A loop aspartate, met by positive charge from the binder, is the most distinctive residue of this site on an acyl carrier protein family member from Sporomusaceae. The binder is a nanobody, numbered sequentially along its chain. All structures and outcomes here are computed, and none has been tested experimentally.

Target: MDKFLEVLAEVLDTEAQFTMDTVLKTIEEWDSLSVVSFAAMADIEYGKKLVASDIKKAQTVKDLYNLVAVE

Starting nanobody: QVQLVESGGGSVQAGGSLRLSCVASGDTSSIRTTGWFRQAPGKEREGVAALIIANGYTYYADSVKGRFTVSLDNAKNTVYLQMNSLKPEDTALYYCAASTSPSLRRFLGGKELYWGQGTQVTVSA

A model of the two together, with the target as the first chain:
């Protein structure tokens, strides 16, 4: 989980801290650029091939985490 | 260590085309995002085009969208910028850049990038 939060901070190019409950709409850096970068990071770091439409459905940081969780 | 070498710059009349090339060497397997910036005299450096290697997504600045195309030849470790319908406003020093992060926001912000030395593009009216 700590790794995921670091990956997300890199995608957003921010030093802001998040929790799993953080609402993505409250994050200024979360936009269409972030969506495509997150898709790339999911592939690189978790081996998950995600489509933008699924990423855009996420409302919280936990929703993003669930897209890449191995379990 | 990544080294970037640009080529293909020059002078052209408005409406013309140029193709810039950038050859990467060194630890190229660590590169995740690559693309092009430009800086005109008296202006700040700006991102022109970018490509995320993992998913092939391309980004273009609004001022060049529809006229410029960024592409990658992985076999040659070479990124290209095809510039069509050139305007005098495109006159600038063009830089190839690369990042070890797939974050477009980091790339476009110019943070911790590898840079080429630049190639001049001059577009006459």

That aspartate is target D13, which forms salt bridges with R106 and K111 of the binder's CDR3. Nearby, binder R105 reaches target E29 and D31. The CDR2 loop lies along the target helix carrying L33, V36 and I44.

## Variant 1

The short version for T33→A and G110→Q: likely no change in predicted binding. Neither binder position, in CDR1 and CDR3 respectively, touches the target consistently before or after mutation. The starting design stays.

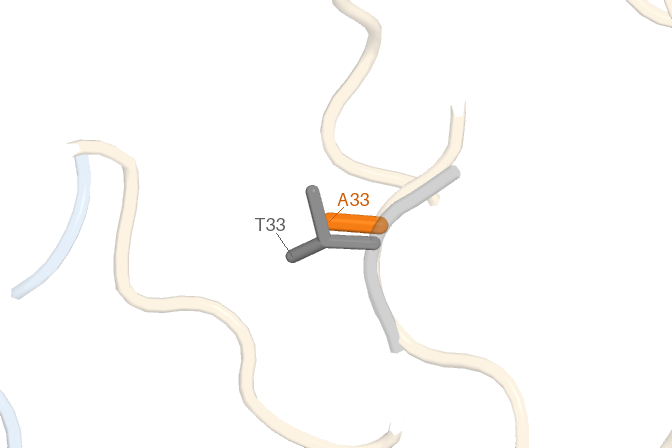
T33→A, with no target residue near enough to draw; close-ups show old side chains in gray, new ones in orange and target residues in blue. The close-ups each come from a single predicted structure, whose polar contacts are dashed; the discussion ignores those that don't recur across predictions.

## Variant 2

Relative to the starting design, S101→G with P102→D is predicted to disfavor complex formation. In CDR3, S101 hydrogen-bonds to target E10, while P102 rests against M41 and I44 and bonds to S37 through its backbone. The variant cannot be placed reliably. Losing a hydroxyl and bringing charge to a nonpolar patch are both plausible costs.

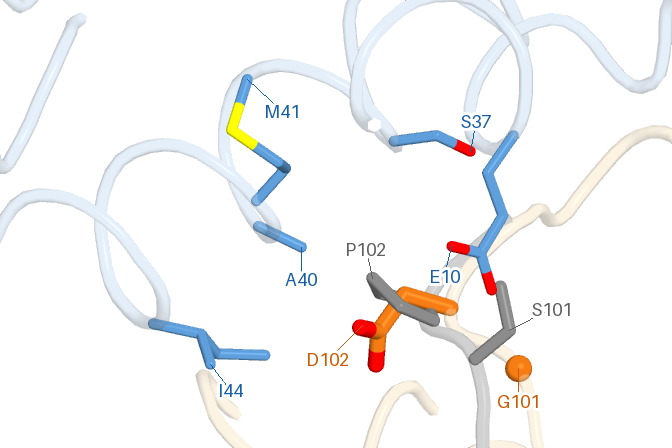
S101→G and P102→D with target E10, S37, M41 and I44.

## Variant 3

If N55→Y and L104→F are engineered into the binder, the target is expected to find it a looser partner. Y55 trades a hydrogen bond to the target V36 backbone for contact with A40 and a bond to D43. F104 keeps the backbone bond to S37 and adds contact with L33 and V36. Binder A54 loses target I44, but the contacts, mostly gains, do not explain the decline.

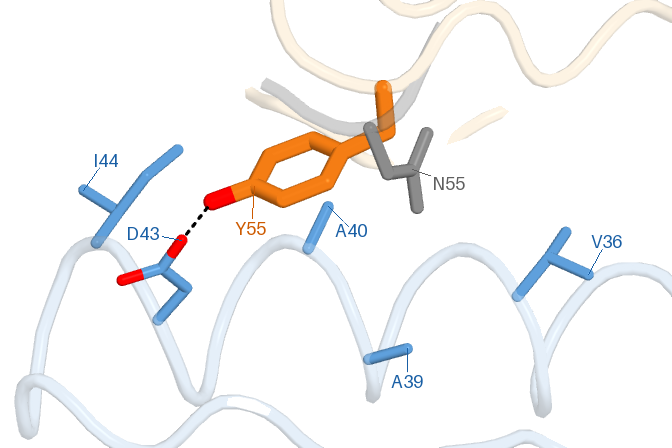
N55→Y with target V36, A40 and D43.

## Variant 4

The S101→Y and L104→M mutations reduce predicted affinity. Y101 leans on target E10 without serine's hydrogen bond, and M104 reaches L33. Hydrogen bonds from binder P102 to S37 and from S103 to the E10 backbone also disappear, suggesting that the larger side chains displace the loop.

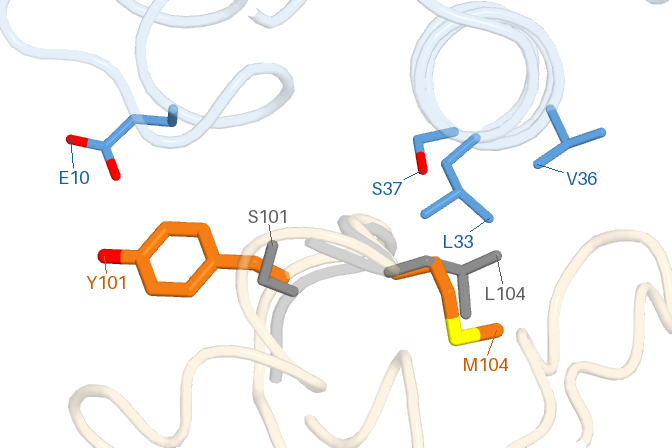
S101→Y and L104→M with target E10, L33 and S37.

## Variant 5

With P102→V, the computed result is about the same as before. Valine keeps the backbone bond to target S37 and the contact with M41, exchanging I44 for A40. Binder N55 loses its bond to V36, and S101 and S103 lose theirs to E10, with little apparent net cost. The starting design stays.

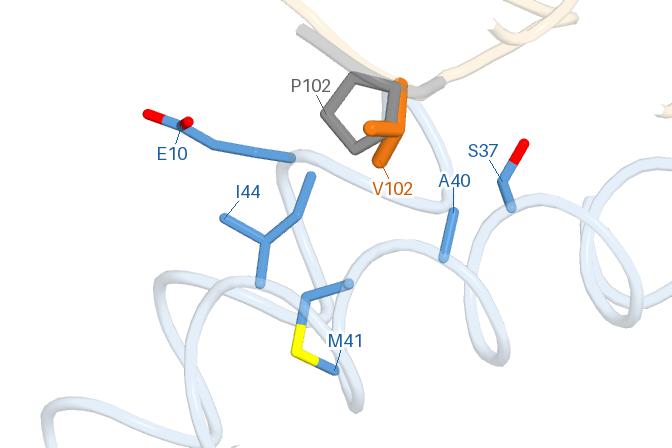
P102→V with target S37, A40, M41 and I44.

## Variant 6

For P102→A with L104→W, the forecast is much worse binding. Both original residues bond to target S37 through their backbones, and the variant has no dependable modelled position. Alanine may cover M41 poorly, or tryptophan may crowd the helix.

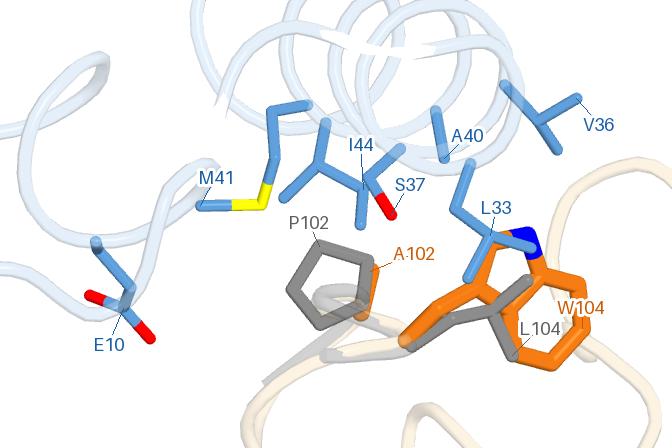
P102→A and L104→W with target L33, S37 and M41.

## Variant 7

Compared with the starting design, L104→I with R105→Y is predicted to strongly disfavor the complex. No reliable arrangement emerges. Tyrosine cannot reproduce arginine's salt bridge to target D31, a likely cost, although isoleucine's branching near the backbone could also disturb the bond to S37.

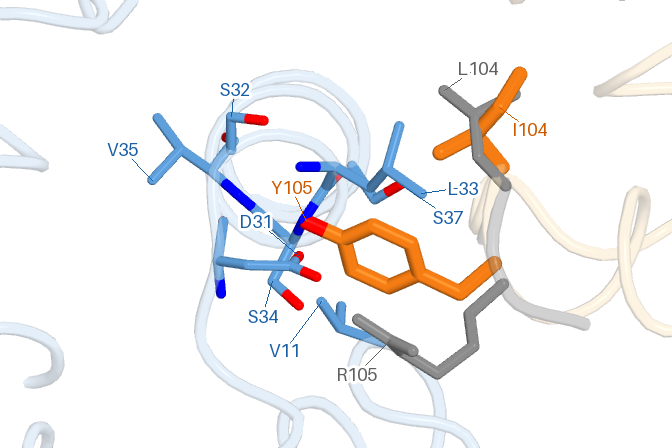
L104→I and R105→Y, overlaid on the earlier design's pose, with target D31, L33 and S37.

## Variant 8

Given P102→V and G109→R, the binder is expected to be a tighter partner. Valine repeats its contacts from variant 5. Where glycine made no steady contact, R109 lies against target D13, forming a salt bridge and a hydrogen bond to its backbone. Binder R105 gains bonds to S34 and the L12 backbone, while N55 and S101 lose their hydrogen bonds.

Since P102→V alone is neutral, the arginine probably supplies the gain. Both mutations enter the best design so far.

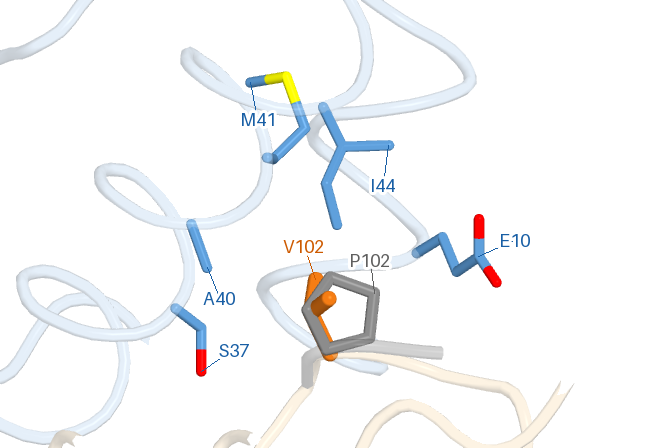
P102→V with target S37, A40 and M41.

## Variant 9

The A54→Y mutation lowers predicted affinity. This CDR2 alanine touches target I44; tyrosine retains that contact and adds contact and a hydrogen bond with D43. These additions do not account for the loss, though the ring may be too bulky here.

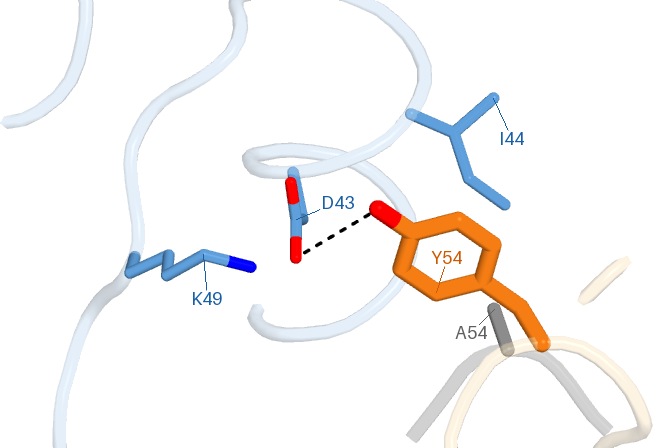
A54→Y with target D43, I44 and K49.

## Variant 10

With S103→A and L104→R, the computed result is far worse than the best design so far, and the binder's placement is uncertain. Alanine lacks the hydroxyl that bonds to the target V11 backbone, and arginine brings charge near nonpolar L33. Either could be responsible.

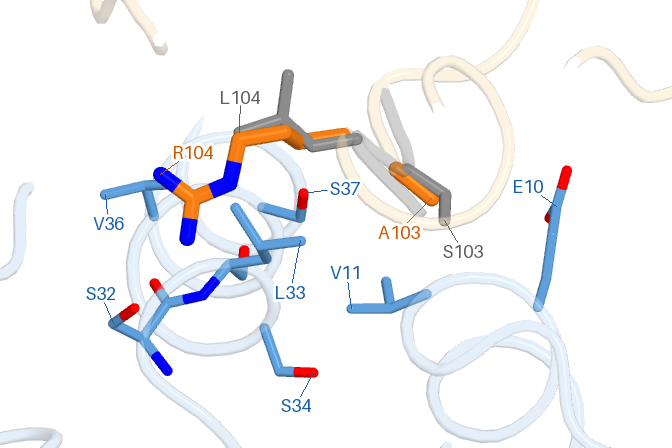
S103→A and L104→R, overlaid on the earlier design's pose, with target V11, L33 and S37.

## Variant 11

In short, A54→V is predicted to improve binding. Alanine reaches only target I44, whereas valine also meets A40 and D43. Taken with variant 9, this suggests room against the helix for a compact branched group, with less tolerance for a ring. V54 is carried forward.

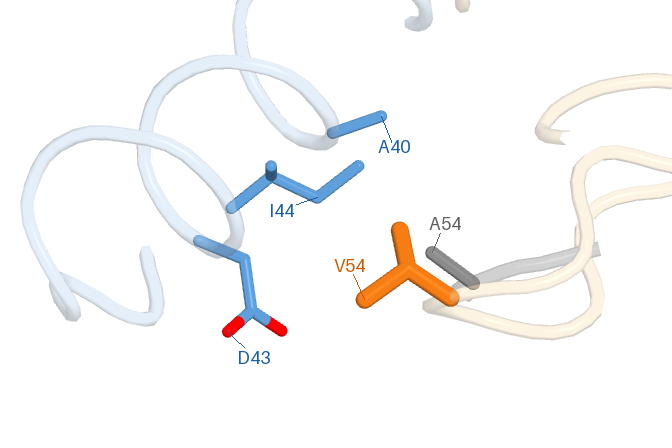
A54→V with target A40, D43 and I44.

## Variant 12

Relative to the best design so far, T33→I with N55→L seems to favor complex formation in the model. By now N55 only grazes target V36 and A40. Leucine settles against A39 and A40, whose methyl groups suit a nonpolar neighbor, and binder I52 regains V36. Binder I33 makes no steady target contact, but an indirect contribution cannot be excluded. Both mutations are kept.

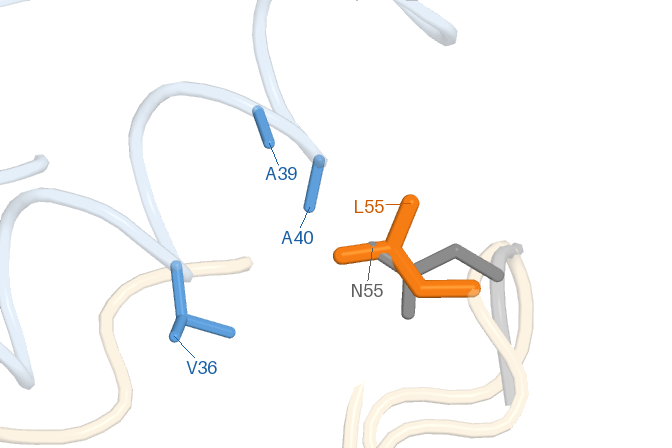
N55→L with target V36, A39 and A40.

## Variant 13

With L55→V and V102→M installed, the binder is expected to be a much looser partner. The shorter V55 no longer reaches target A39. M102 keeps S37 and A40 but exchanges M41 for I44, and binder R109 lies less closely against D13. Poorer fit at either mutated position could contribute.

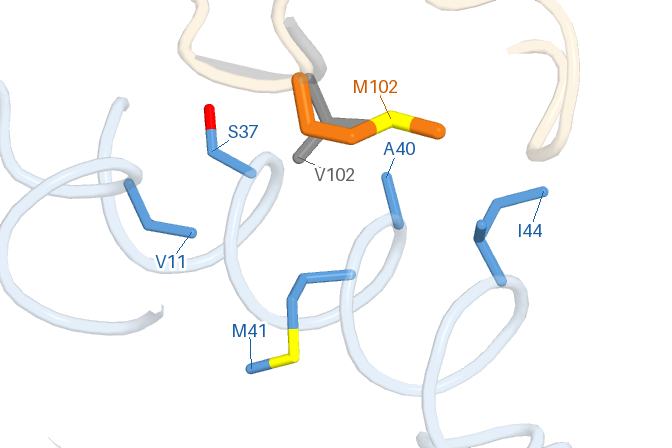
V102→M with target S37, A40, M41 and I44.

## Variant 14

The L104→G and K111→R mutations weaken predicted affinity. L104 touches target L33 in the best design so far; glycine retains only the backbone bond to S37, and binder Y59 also loses L33. R111 preserves the salt bridge to D13, but both it and R109 lose close packing there. Binder L55 gains V36, apparently too little to compensate.

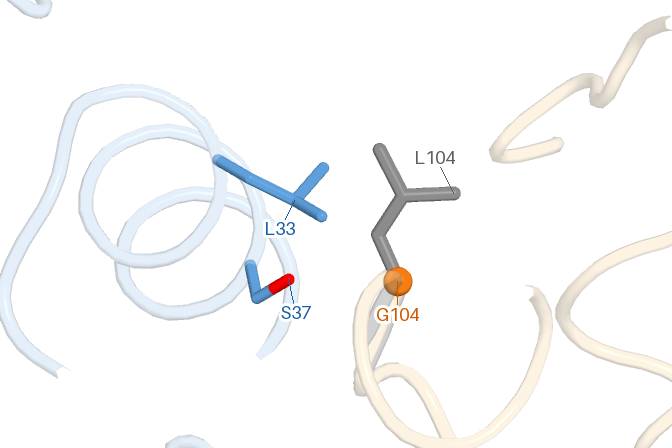
L104→G with target L33 and S37.

## Variant 15

With L104→H and R105→K, the computed result is far worse. Histidine keeps the bond to target S37 but loses L33. Lysine still pairs with D31, yet lacks arginine's contact with D13 and its hydrogen bonds to S34 and the L12 and E29 backbones. Charge alone may therefore be insufficient, though the two mutations cannot be separated.

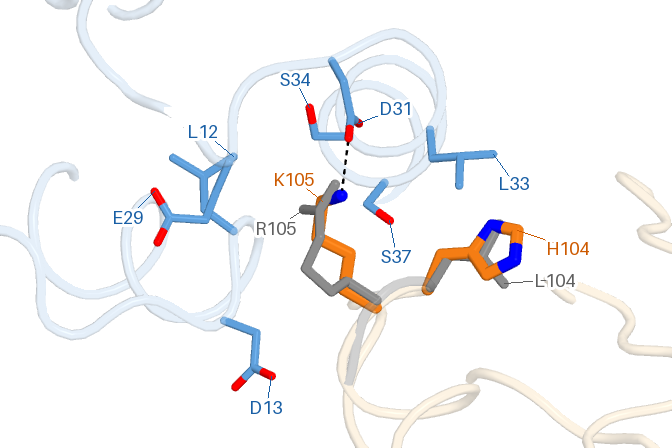
L104→H and R105→K with target L12, E29, D31, L33 and S34.

## Variant 16

The outlook for S103→D is much weaker predicted binding. Serine nestles against target V11 and bonds to its backbone. Aspartate gives up both interactions and puts negative charge near target D13. Binder R105 loses contact with D13 and R109 loses its bond to that residue's backbone, consistent with repulsion unsettling the loop.

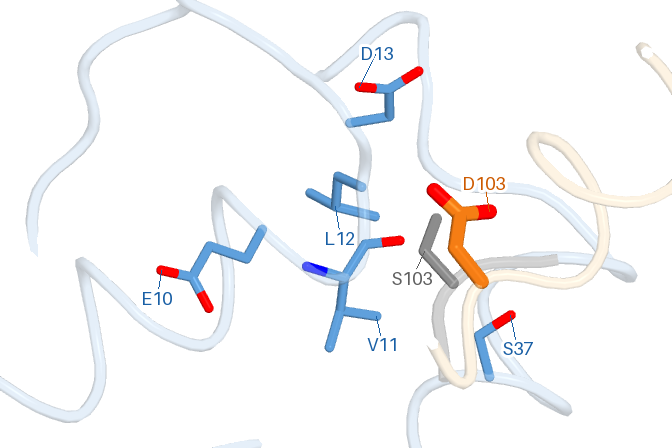
S103→D with target V11 and D13.

## What the target wants

The best design overall is variant 12, carrying T33→I, A54→V, N55→L, P102→V and G109→R. Its interface is modelled with confidence, and it is predicted to bind far better than the starting design.

Final nanobody: QVQLVESGGGSVQAGGSLRLSCVASGDTSSIRITGWFRQAPGKEREGVAALIIVLGYTYYADSVKGRFTVSLDNAKNTVYLQMNSLKPEDTALYYCAASTSVSLRRFLRGKELYWGQGTQVTVSA

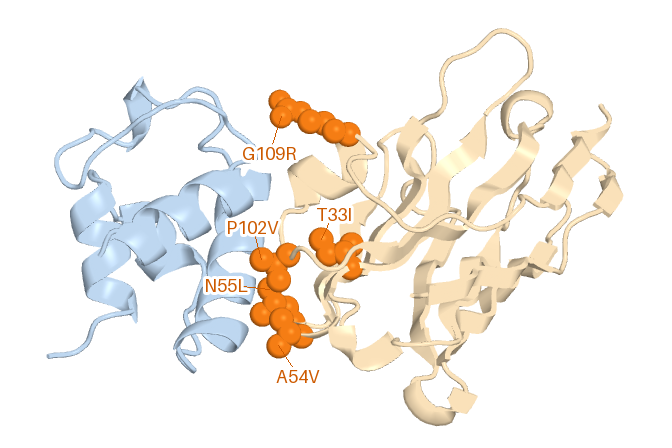
The final complex, with the target in pale blue, the binder in pale orange and side chains that differ from the start as orange spheres.

The predictions favor positive charge around the target's acidic loops: binder R106, R109 and K111 at D13, and R105 at D31, where arginine also supplies hydrogen bonds. They favor a small hydroxyl side chain at binder position 103, facing target V11, and backbone bonds from positions 102 and 104 to S37.

Along the target helix, they favor moderately sized nonpolar side chains: V54 against A40 and I44, L55 against A39 and A40, valine or proline at 102 against M41, and L104 against L33. Binder R32, I52, Y57 and Y59 complete this surface but are never varied.

The predictions argue against an acid at 103 and tyrosine at 54. Every variant replacing L104 or R105 also fares worse, so both are best retained, although each was changed only alongside another mutation.